Mutations in a minibinder against a bacterial SRPBCC family protein

An arginine on a strand of the target, a bacterial SRPBCC family protein, lies at the center of the site, where a phenylalanine, a tryptophan and a leucine of the 65-residue starting binder meet it. All structures and binding outcomes described here are predictions, with no experimental measurements behind them.

Target sequence: MDVDVSLEAPCPAGELFVWVEDLSRYPQWLELVPRAAPAPAVEHDPGPAWTVDLRARLGPLARSKRLRMVRTVHDPPGVATAVAGAGGGVARFERLEHDGREHSDWILQAEVKARGDHASQLTMYLHYSGELFGPVVERLLADAIARSRPRLLGLVSG

Starting binder sequence: NLSPRAMIRRMFRRLIARVFGPEEGDDWALYDRNGNEVAEEDISAEDQAEVIRFLLRELREAAQQ

The predicted pose of the binder on its target:
Amino acid sequence: MDVDVSLEAPCPAGELFVWVEDLSRYPQWLELVPRAAPAPAVEHDPGPAWTVDLRARLGPLARSKRLRMVRTVHDPPGVATAVAGAGGGVARFERLEHDGREHSDWILQAEVKARGDHASQLTMYLHYSGELFGPVVERLLADAIARSRPRLLGLVSG
Amino acid sequence: NLSPRAMIRRMFRRLIARVFGPEEGDDWALYDRNGNEVAEEDISAEDQAEVIRFLLRELREAAQQ
């Protein structure tokens, strides 16, 4: 299962990237992630870790899943982000539990691209490797990401 | 002879399992309208019926795409 949603923001890529490079900031704008708190480091983690709640609305209720996620890619936009060609910032977070159990894979990735000196585009990718009835889950997750757009735009504007 | 409430609860469980599956056992939680964690047995039949209608609509739309 793979979901992507893109949005444009009236700010430089570096300013947009601040809001997506650190999972601790996601609860301020992304409905999908109502909680993300730093987690203790574990040997061989490729980066910092968070305990994350992934939440989907189900009419009057919501259903959440708790995950341990590690930042596996942290490639900020260059010093001249608007000029560094097609290059942009990437932050990727991957599930890594360290509990001895088998788990499905979850990947959350934010990619930011410059659209000139004063605009940028965010693309959010979500990957899930489980063999479930994915079309409904994909729709629920894509809708949750899309509904978060106004809040993110408000934060980068002010 | 299941009561109407017991039939709603049975359908609720089946639809949740069909959409989300039994991924990693007990790694998930339910939340009410106020954002409070709630046990399945404490959910009203009315709210379960609303979730049933919601999931059936989503399943129908997914089948049409």

The starting binder is the first reference. The first variant combines L30Y, where the binder's first strand lies against target Arg63, with L59F, where its second helix meets target Phe133 and Val136. The modeled complex suggests that the pair tightens binding, and it becomes the reference. Both rings keep the earlier packing, and binder Tyr30 adds a hydrogen bond to Arg63; either mutation could account for the gain.

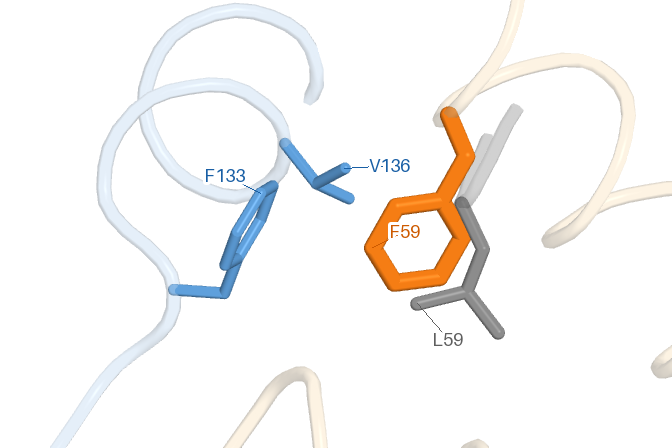
L59F beside target Phe133 and Val136, with the old side chain gray, the new one orange and target residues blue. Throughout, dashed lines are the polar contacts of just the one model drawn; the discussion ignores those that don't recur across predictions.

Y30E replaces that tyrosine, and E50W replaces a second-helix glutamate resting on target Pro60. The predicted effect is strongly detrimental, and the reference stands. Binder Glu30 forms a salt bridge with target Arg63 and Trp50 covers target Gly59 and Pro60, but binder Val51 and Phe54 lose packing nearby. The bulky indole may displace the helix.

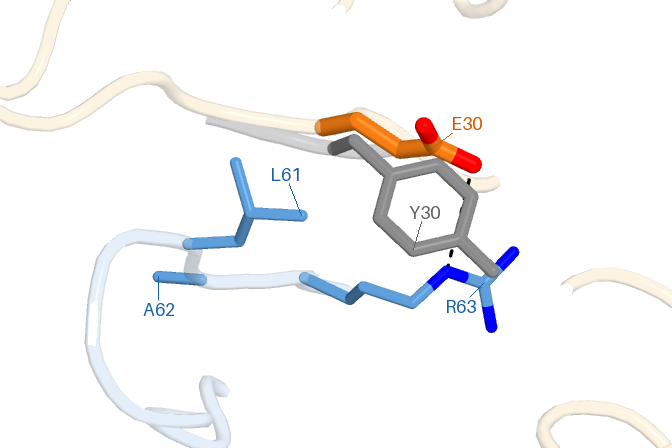
Y30E with target Leu61, Ala62 and Arg63.

E23A removes a loop glutamate paired with target Arg63, while E61K reverses a second-helix charge beside target Arg139. The variant is predicted to perform on par with the reference and is not retained. Binder Ala23 makes no steady contact and Lys61 still touches Arg139, so neither acid appears essential.

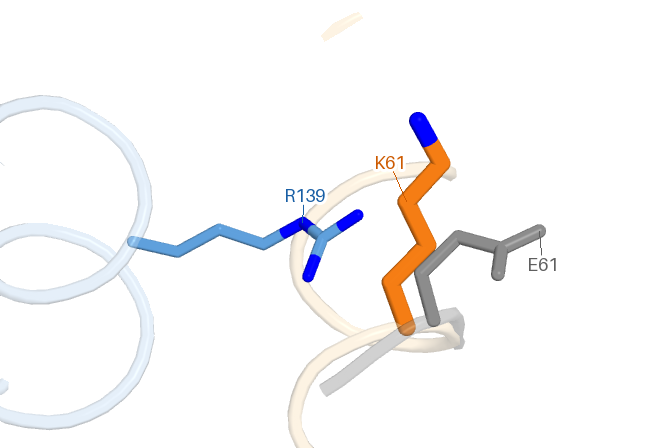
E61K with target Arg139.

Y31V shortens a strand residue lying on target Arg55 and Ser64, I43L alters a loop contact with target Leu61, and V51S replaces a second-helix valine touching target Leu58, Pro60 and Leu61. The model suggests tighter binding, and all three enter the reference. Binder Val31 preserves the backbone bond to target Ala62, Leu43 stays on Leu61, and Ser51 hydrogen bonds to the Leu58 backbone. A small hydroxyl plausibly suits this polar spot among hydrophobic side chains, although its contribution is not isolated.

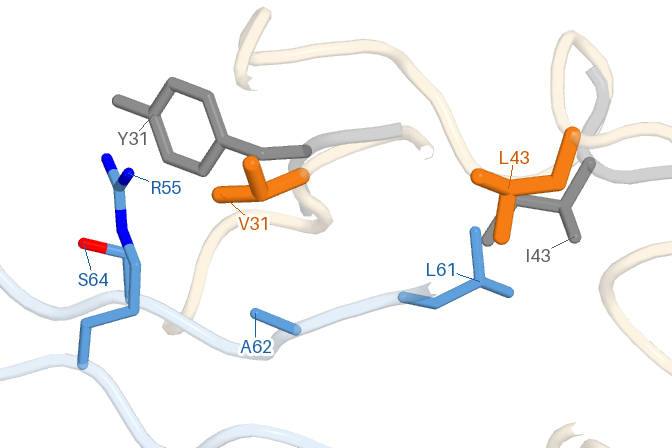
Y31V and I43L with target Arg55, Leu61, Ala62 and Ser64.

F12Y and F54Y add hydroxyls to helical rings, the former on target Leu61 and the latter on target Leu58, Gly59 and Leu140. D26Q accompanies them, neutralizing a loop aspartate bonded to target Lys65, Arg95 and Ser104. The computed effect is neutral, leaving the reference unchanged. Both tyrosines retain the packing, while binder Gln26 disengages, suggesting that these loop interactions add little or that their loss is offset.

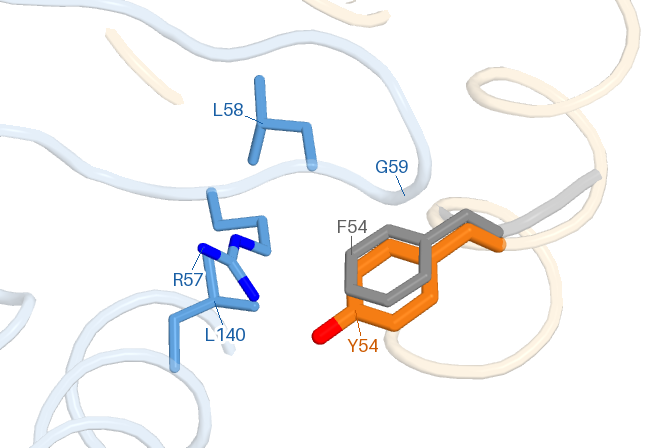
F54Y with target Arg57, Leu58, Gly59 and Leu140.

W28E replaces a strand tryptophan spanning target Arg63, Ser64, Lys65 and Trp106. It comes with Y30F, beside Arg63, and F59L, beside target Phe133 and Val136. Predicted performance matches the reference, which stays. Binder Glu28 forms salt bridges with Arg63 and Lys65, Phe30 remains on Arg63, and Leu59 loses Phe133. Charge pairing may compensate for the lost aromatic surface.

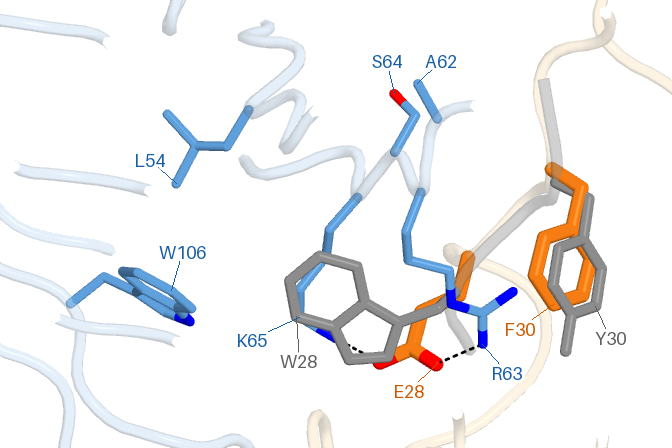
W28E and Y30F with target residues including Arg63, Lys65 and Trp106.

V19W and F20W enlarge first-helix residues, the valine contacting target Phe133 and Val136 and the phenylalanine target Ala56, Leu58, Arg63 and Leu132. W28H also replaces the strand tryptophan. The modeled complex suggests looser binding, and the variant is dropped. Binder Trp19 reaches more hydrophobic surface but loses the backbone bond to Phe133, Trp20 shifts toward target Lys65, and His28 holds only Arg63. Adjacent indoles may be too large to seat the helix as before.

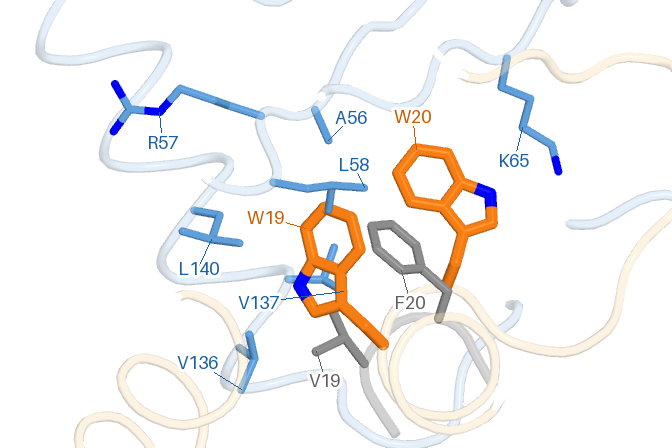
V19W and F20W with target residues including Ala56, Leu58, Val136 and Leu140.

V19A trims that same valine, A29G changes a strand alanine whose backbone bonds to target Arg63 and Ser64, and S51M replaces the serine bonded to target Leu58. The predicted effect is detrimental, and none is kept. Binder Ala19 leaves target Val136 and bonds to Gly134, Gly29 retains only the Ser64 bond, and Met51 trades its hydrogen bond for packing. That trade, the smaller residue 19 or glycine's flexibility could each contribute.

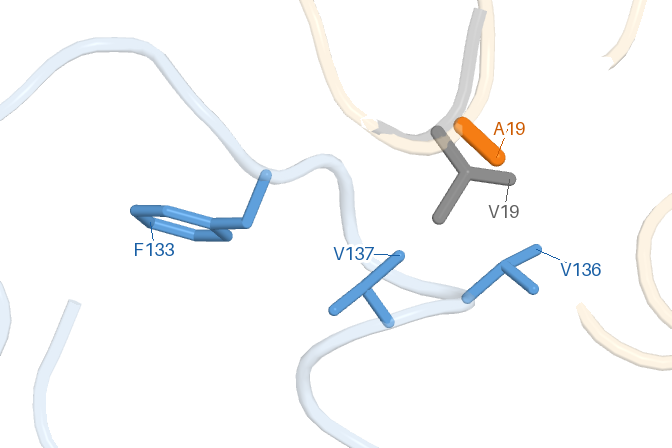
V19A with target Phe133, Val136 and Val137.

G25Y and D27A alter the binder loop before the first strand, where the glycine has no steady target contact and the aspartate only grazes target Ser64 and Lys65. The variant is predicted to perform far worse than the reference and is discarded. It cannot be placed reliably on the target, so contacts offer no explanation. The loop may need glycine's backbone freedom.

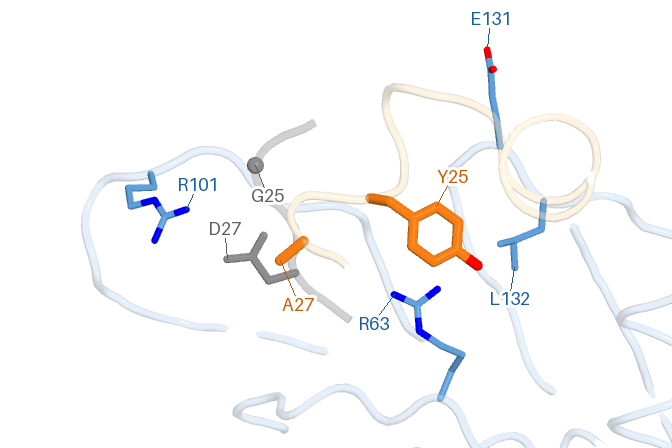
G25Y and D27A, overlaid on the earlier pose, with target Arg63, Arg101, Glu131 and Leu132.

V31W enlarges the strand valine on target Arg55 and Ala62, and E58D shortens a second-helix glutamate that touches target Val136 and Leu140 and pairs with Arg139. The model suggests essentially unchanged binding, so the reference remains. Binder Trp31 gains contacts, including a hydrogen bond to target Ser64, while Asp58 keeps the salt bridge but loses Leu140. The changes may cancel, or both may matter little.

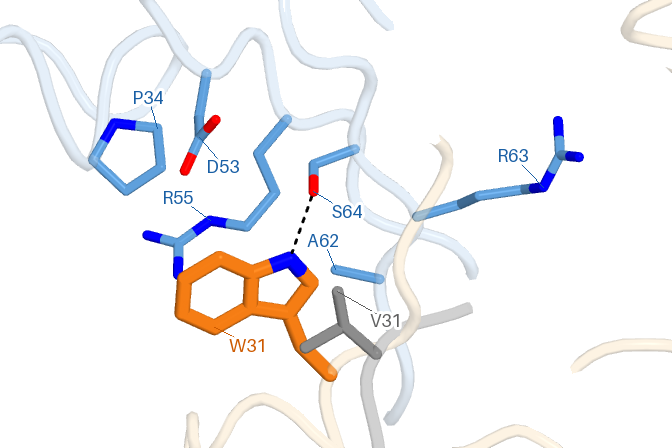
V31W with target residues including Pro34, Arg55, Ala62 and Ser64.

V31F changes the same valine, and F54N removes the ring lying on target Leu58, Gly59 and Leu140. The computed effect is unfavorable, and neither is retained. Binder Phe31 keeps its position's contacts and adds target Ser64, whereas Asn54 reaches only Gly59. Lost hydrophobic packing against the leucines is the likelier cause.

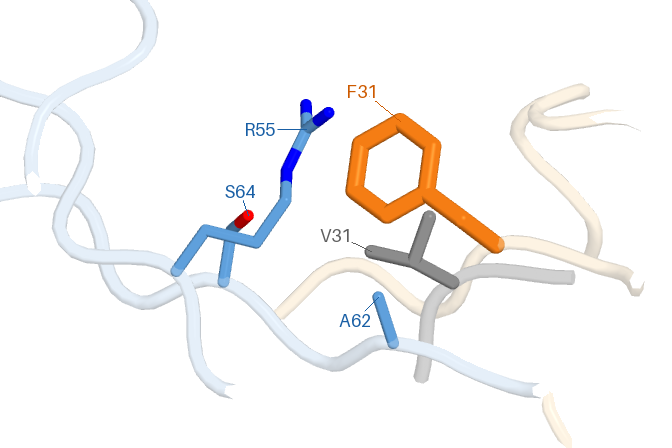
V31F with target Arg55, Ala62 and Ser64.

W28T shrinks the strand tryptophan, G35Y replaces a second-strand glycine grazing target Arg55, and S51W enlarges the serine at target Leu58. Predicted performance falls far below the reference, which stands. Binder Thr28 touches only target Arg63, Tyr35 scarcely engages, and Trp51 keeps a bond to the Leu58 backbone. Binder Val19 loses target Phe133 and Val136, suggesting that the redistributed bulk shifts the binder.

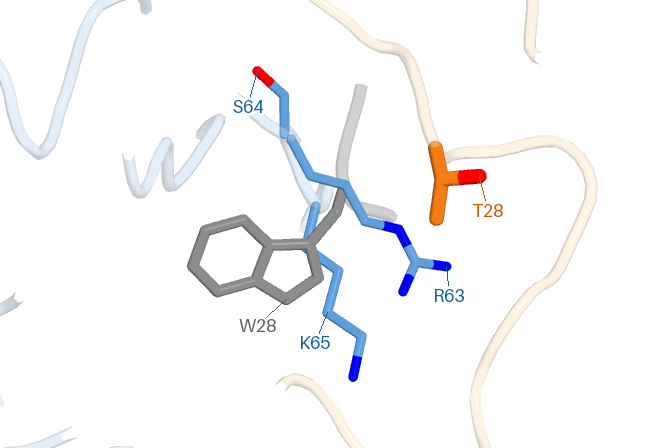
W28T with target Arg63, Ser64 and Lys65, the old binder overlaid on the new pose.

R18L and L55I change helical residues that brush target Phe133 and Leu58, respectively, and D47L replaces a second-helix aspartate on target Pro60 and Leu61. The modeled complex suggests much looser binding, and the variant is dropped. Binder Leu18 and Leu47 keep the same neighbors and Ile55 settles against Leu58, so the contacts do not explain the loss.

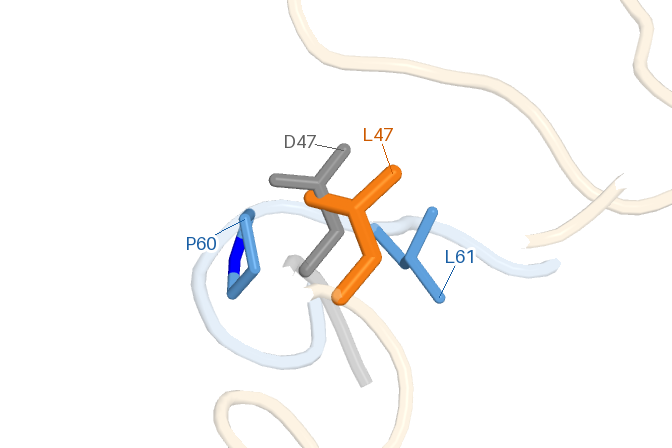
D47L with target Pro60 and Leu61.

I16Y changes a first-helix contact with target Arg63, W28L replaces the strand tryptophan, and E61D shortens the glutamate on target Arg139. The predicted effect is detrimental, and the reference holds. Binder Tyr16 adds target Leu58, but Leu28 loses target Ser64 and Trp106, and Asp61 hardly reaches Arg139. Leucine may give up the indole's coverage without the compensation a charge offers.

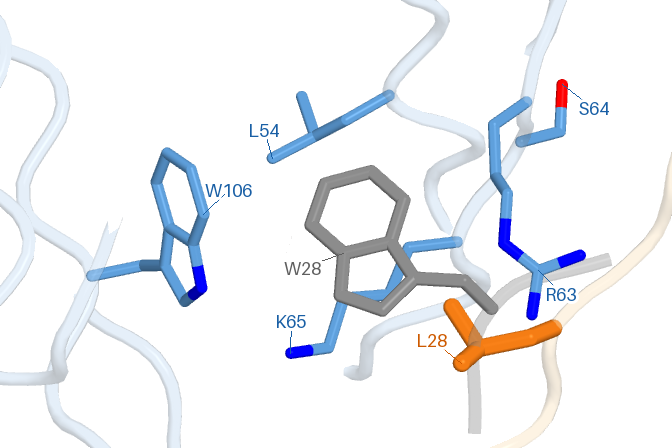
W28L with target Leu54, Arg63, Ser64, Lys65 and Trp106.

W28E again replaces the tryptophan, now with A29Y at the alanine bonded to target Arg63 and Ser64. The variant is predicted to outperform the reference and replaces it. Binder Glu28 pairs with target Arg63 and Lys65, while Tyr29 keeps the Ser64 backbone bond and hydrogen bonds to target Arg35, Asp53 and Arg55. Both appear to suit this charged surface, though neither is tested alone.

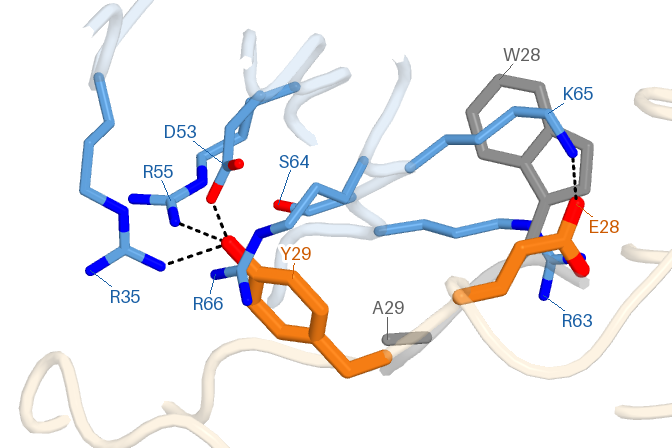
W28E and A29Y with target residues including Arg35, Asp53, Arg55, Arg63 and Lys65.

D32F replaces a first-strand aspartate grazing target Pro60 and Leu61, and D47V replaces the helical aspartate on Leu61. The model suggests far weaker binding, and neither is kept. Binder Phe32 spreads over target Arg57, Pro60, Leu61 and Ala62 and Val47 stays on Leu61, but binder Glu28 loses its bridge to target Arg63 and backbone bonds rearrange. The added packing may pull the interface out of alignment.

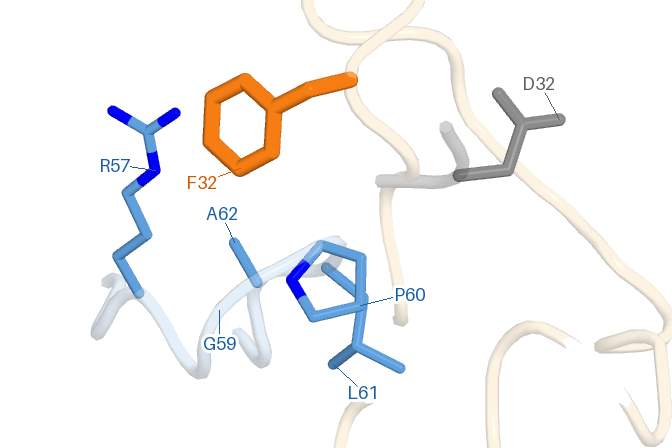
D32F with target Arg57, Gly59, Pro60, Leu61 and Ala62, the old binder overlaid on the new pose.

The best design carries W28E, A29Y, L30Y, Y31V, I43L, V51S and L59F. It is predicted to bind far better than the starting binder, with a confidently modeled interface.

Final binder sequence: NLSPRAMIRRMFRRLIARVFGPEEGDDEYYVDRNGNEVAEEDLSAEDQAESIRFLLREFREAAQQ

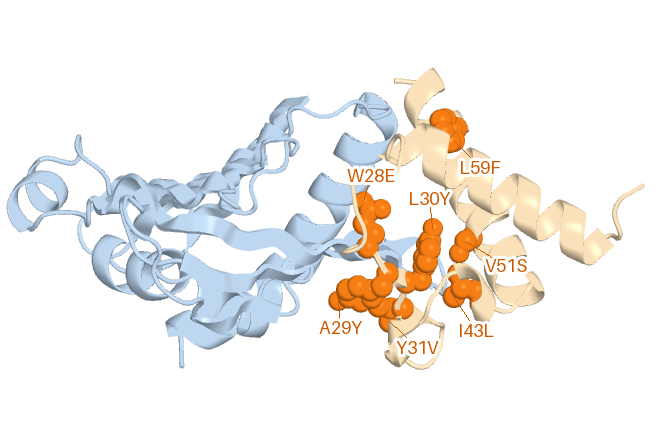
The final complex, with the target pale blue, the binder pale orange and side chains that differ from the start as orange spheres.

The predictions favor a binder whose residues 27, 29 and 31 pair backbones with target Arg66, Ser64 and Ala62. Along this stretch they favor glutamate at 28 for target Arg63 and Lys65, tyrosine at 29 for target Arg35, Asp53 and Arg55, and an aromatic ring at 30; position 31 accepts valine and appears to tolerate more bulk. On the helices, binder Val19, Phe20, Phe54 and Phe59 cover the hydrophobic surface of target Leu58, Phe133, Val136 and Leu140, a small Ser51 bonds to the Leu58 backbone, and an acid at 58 meets target Arg139.

The predictions disfavor variants with bulky residues at binder position 50 or 51, paired tryptophans at 19 and 20, a small polar residue at 54, or histidine, threonine or leucine at 28. They also disfavor replacing binder Gly25 and Asp27 together, or making Asp32 and Asp47 hydrophobic. Each of these cautions rests on mutations made in combination.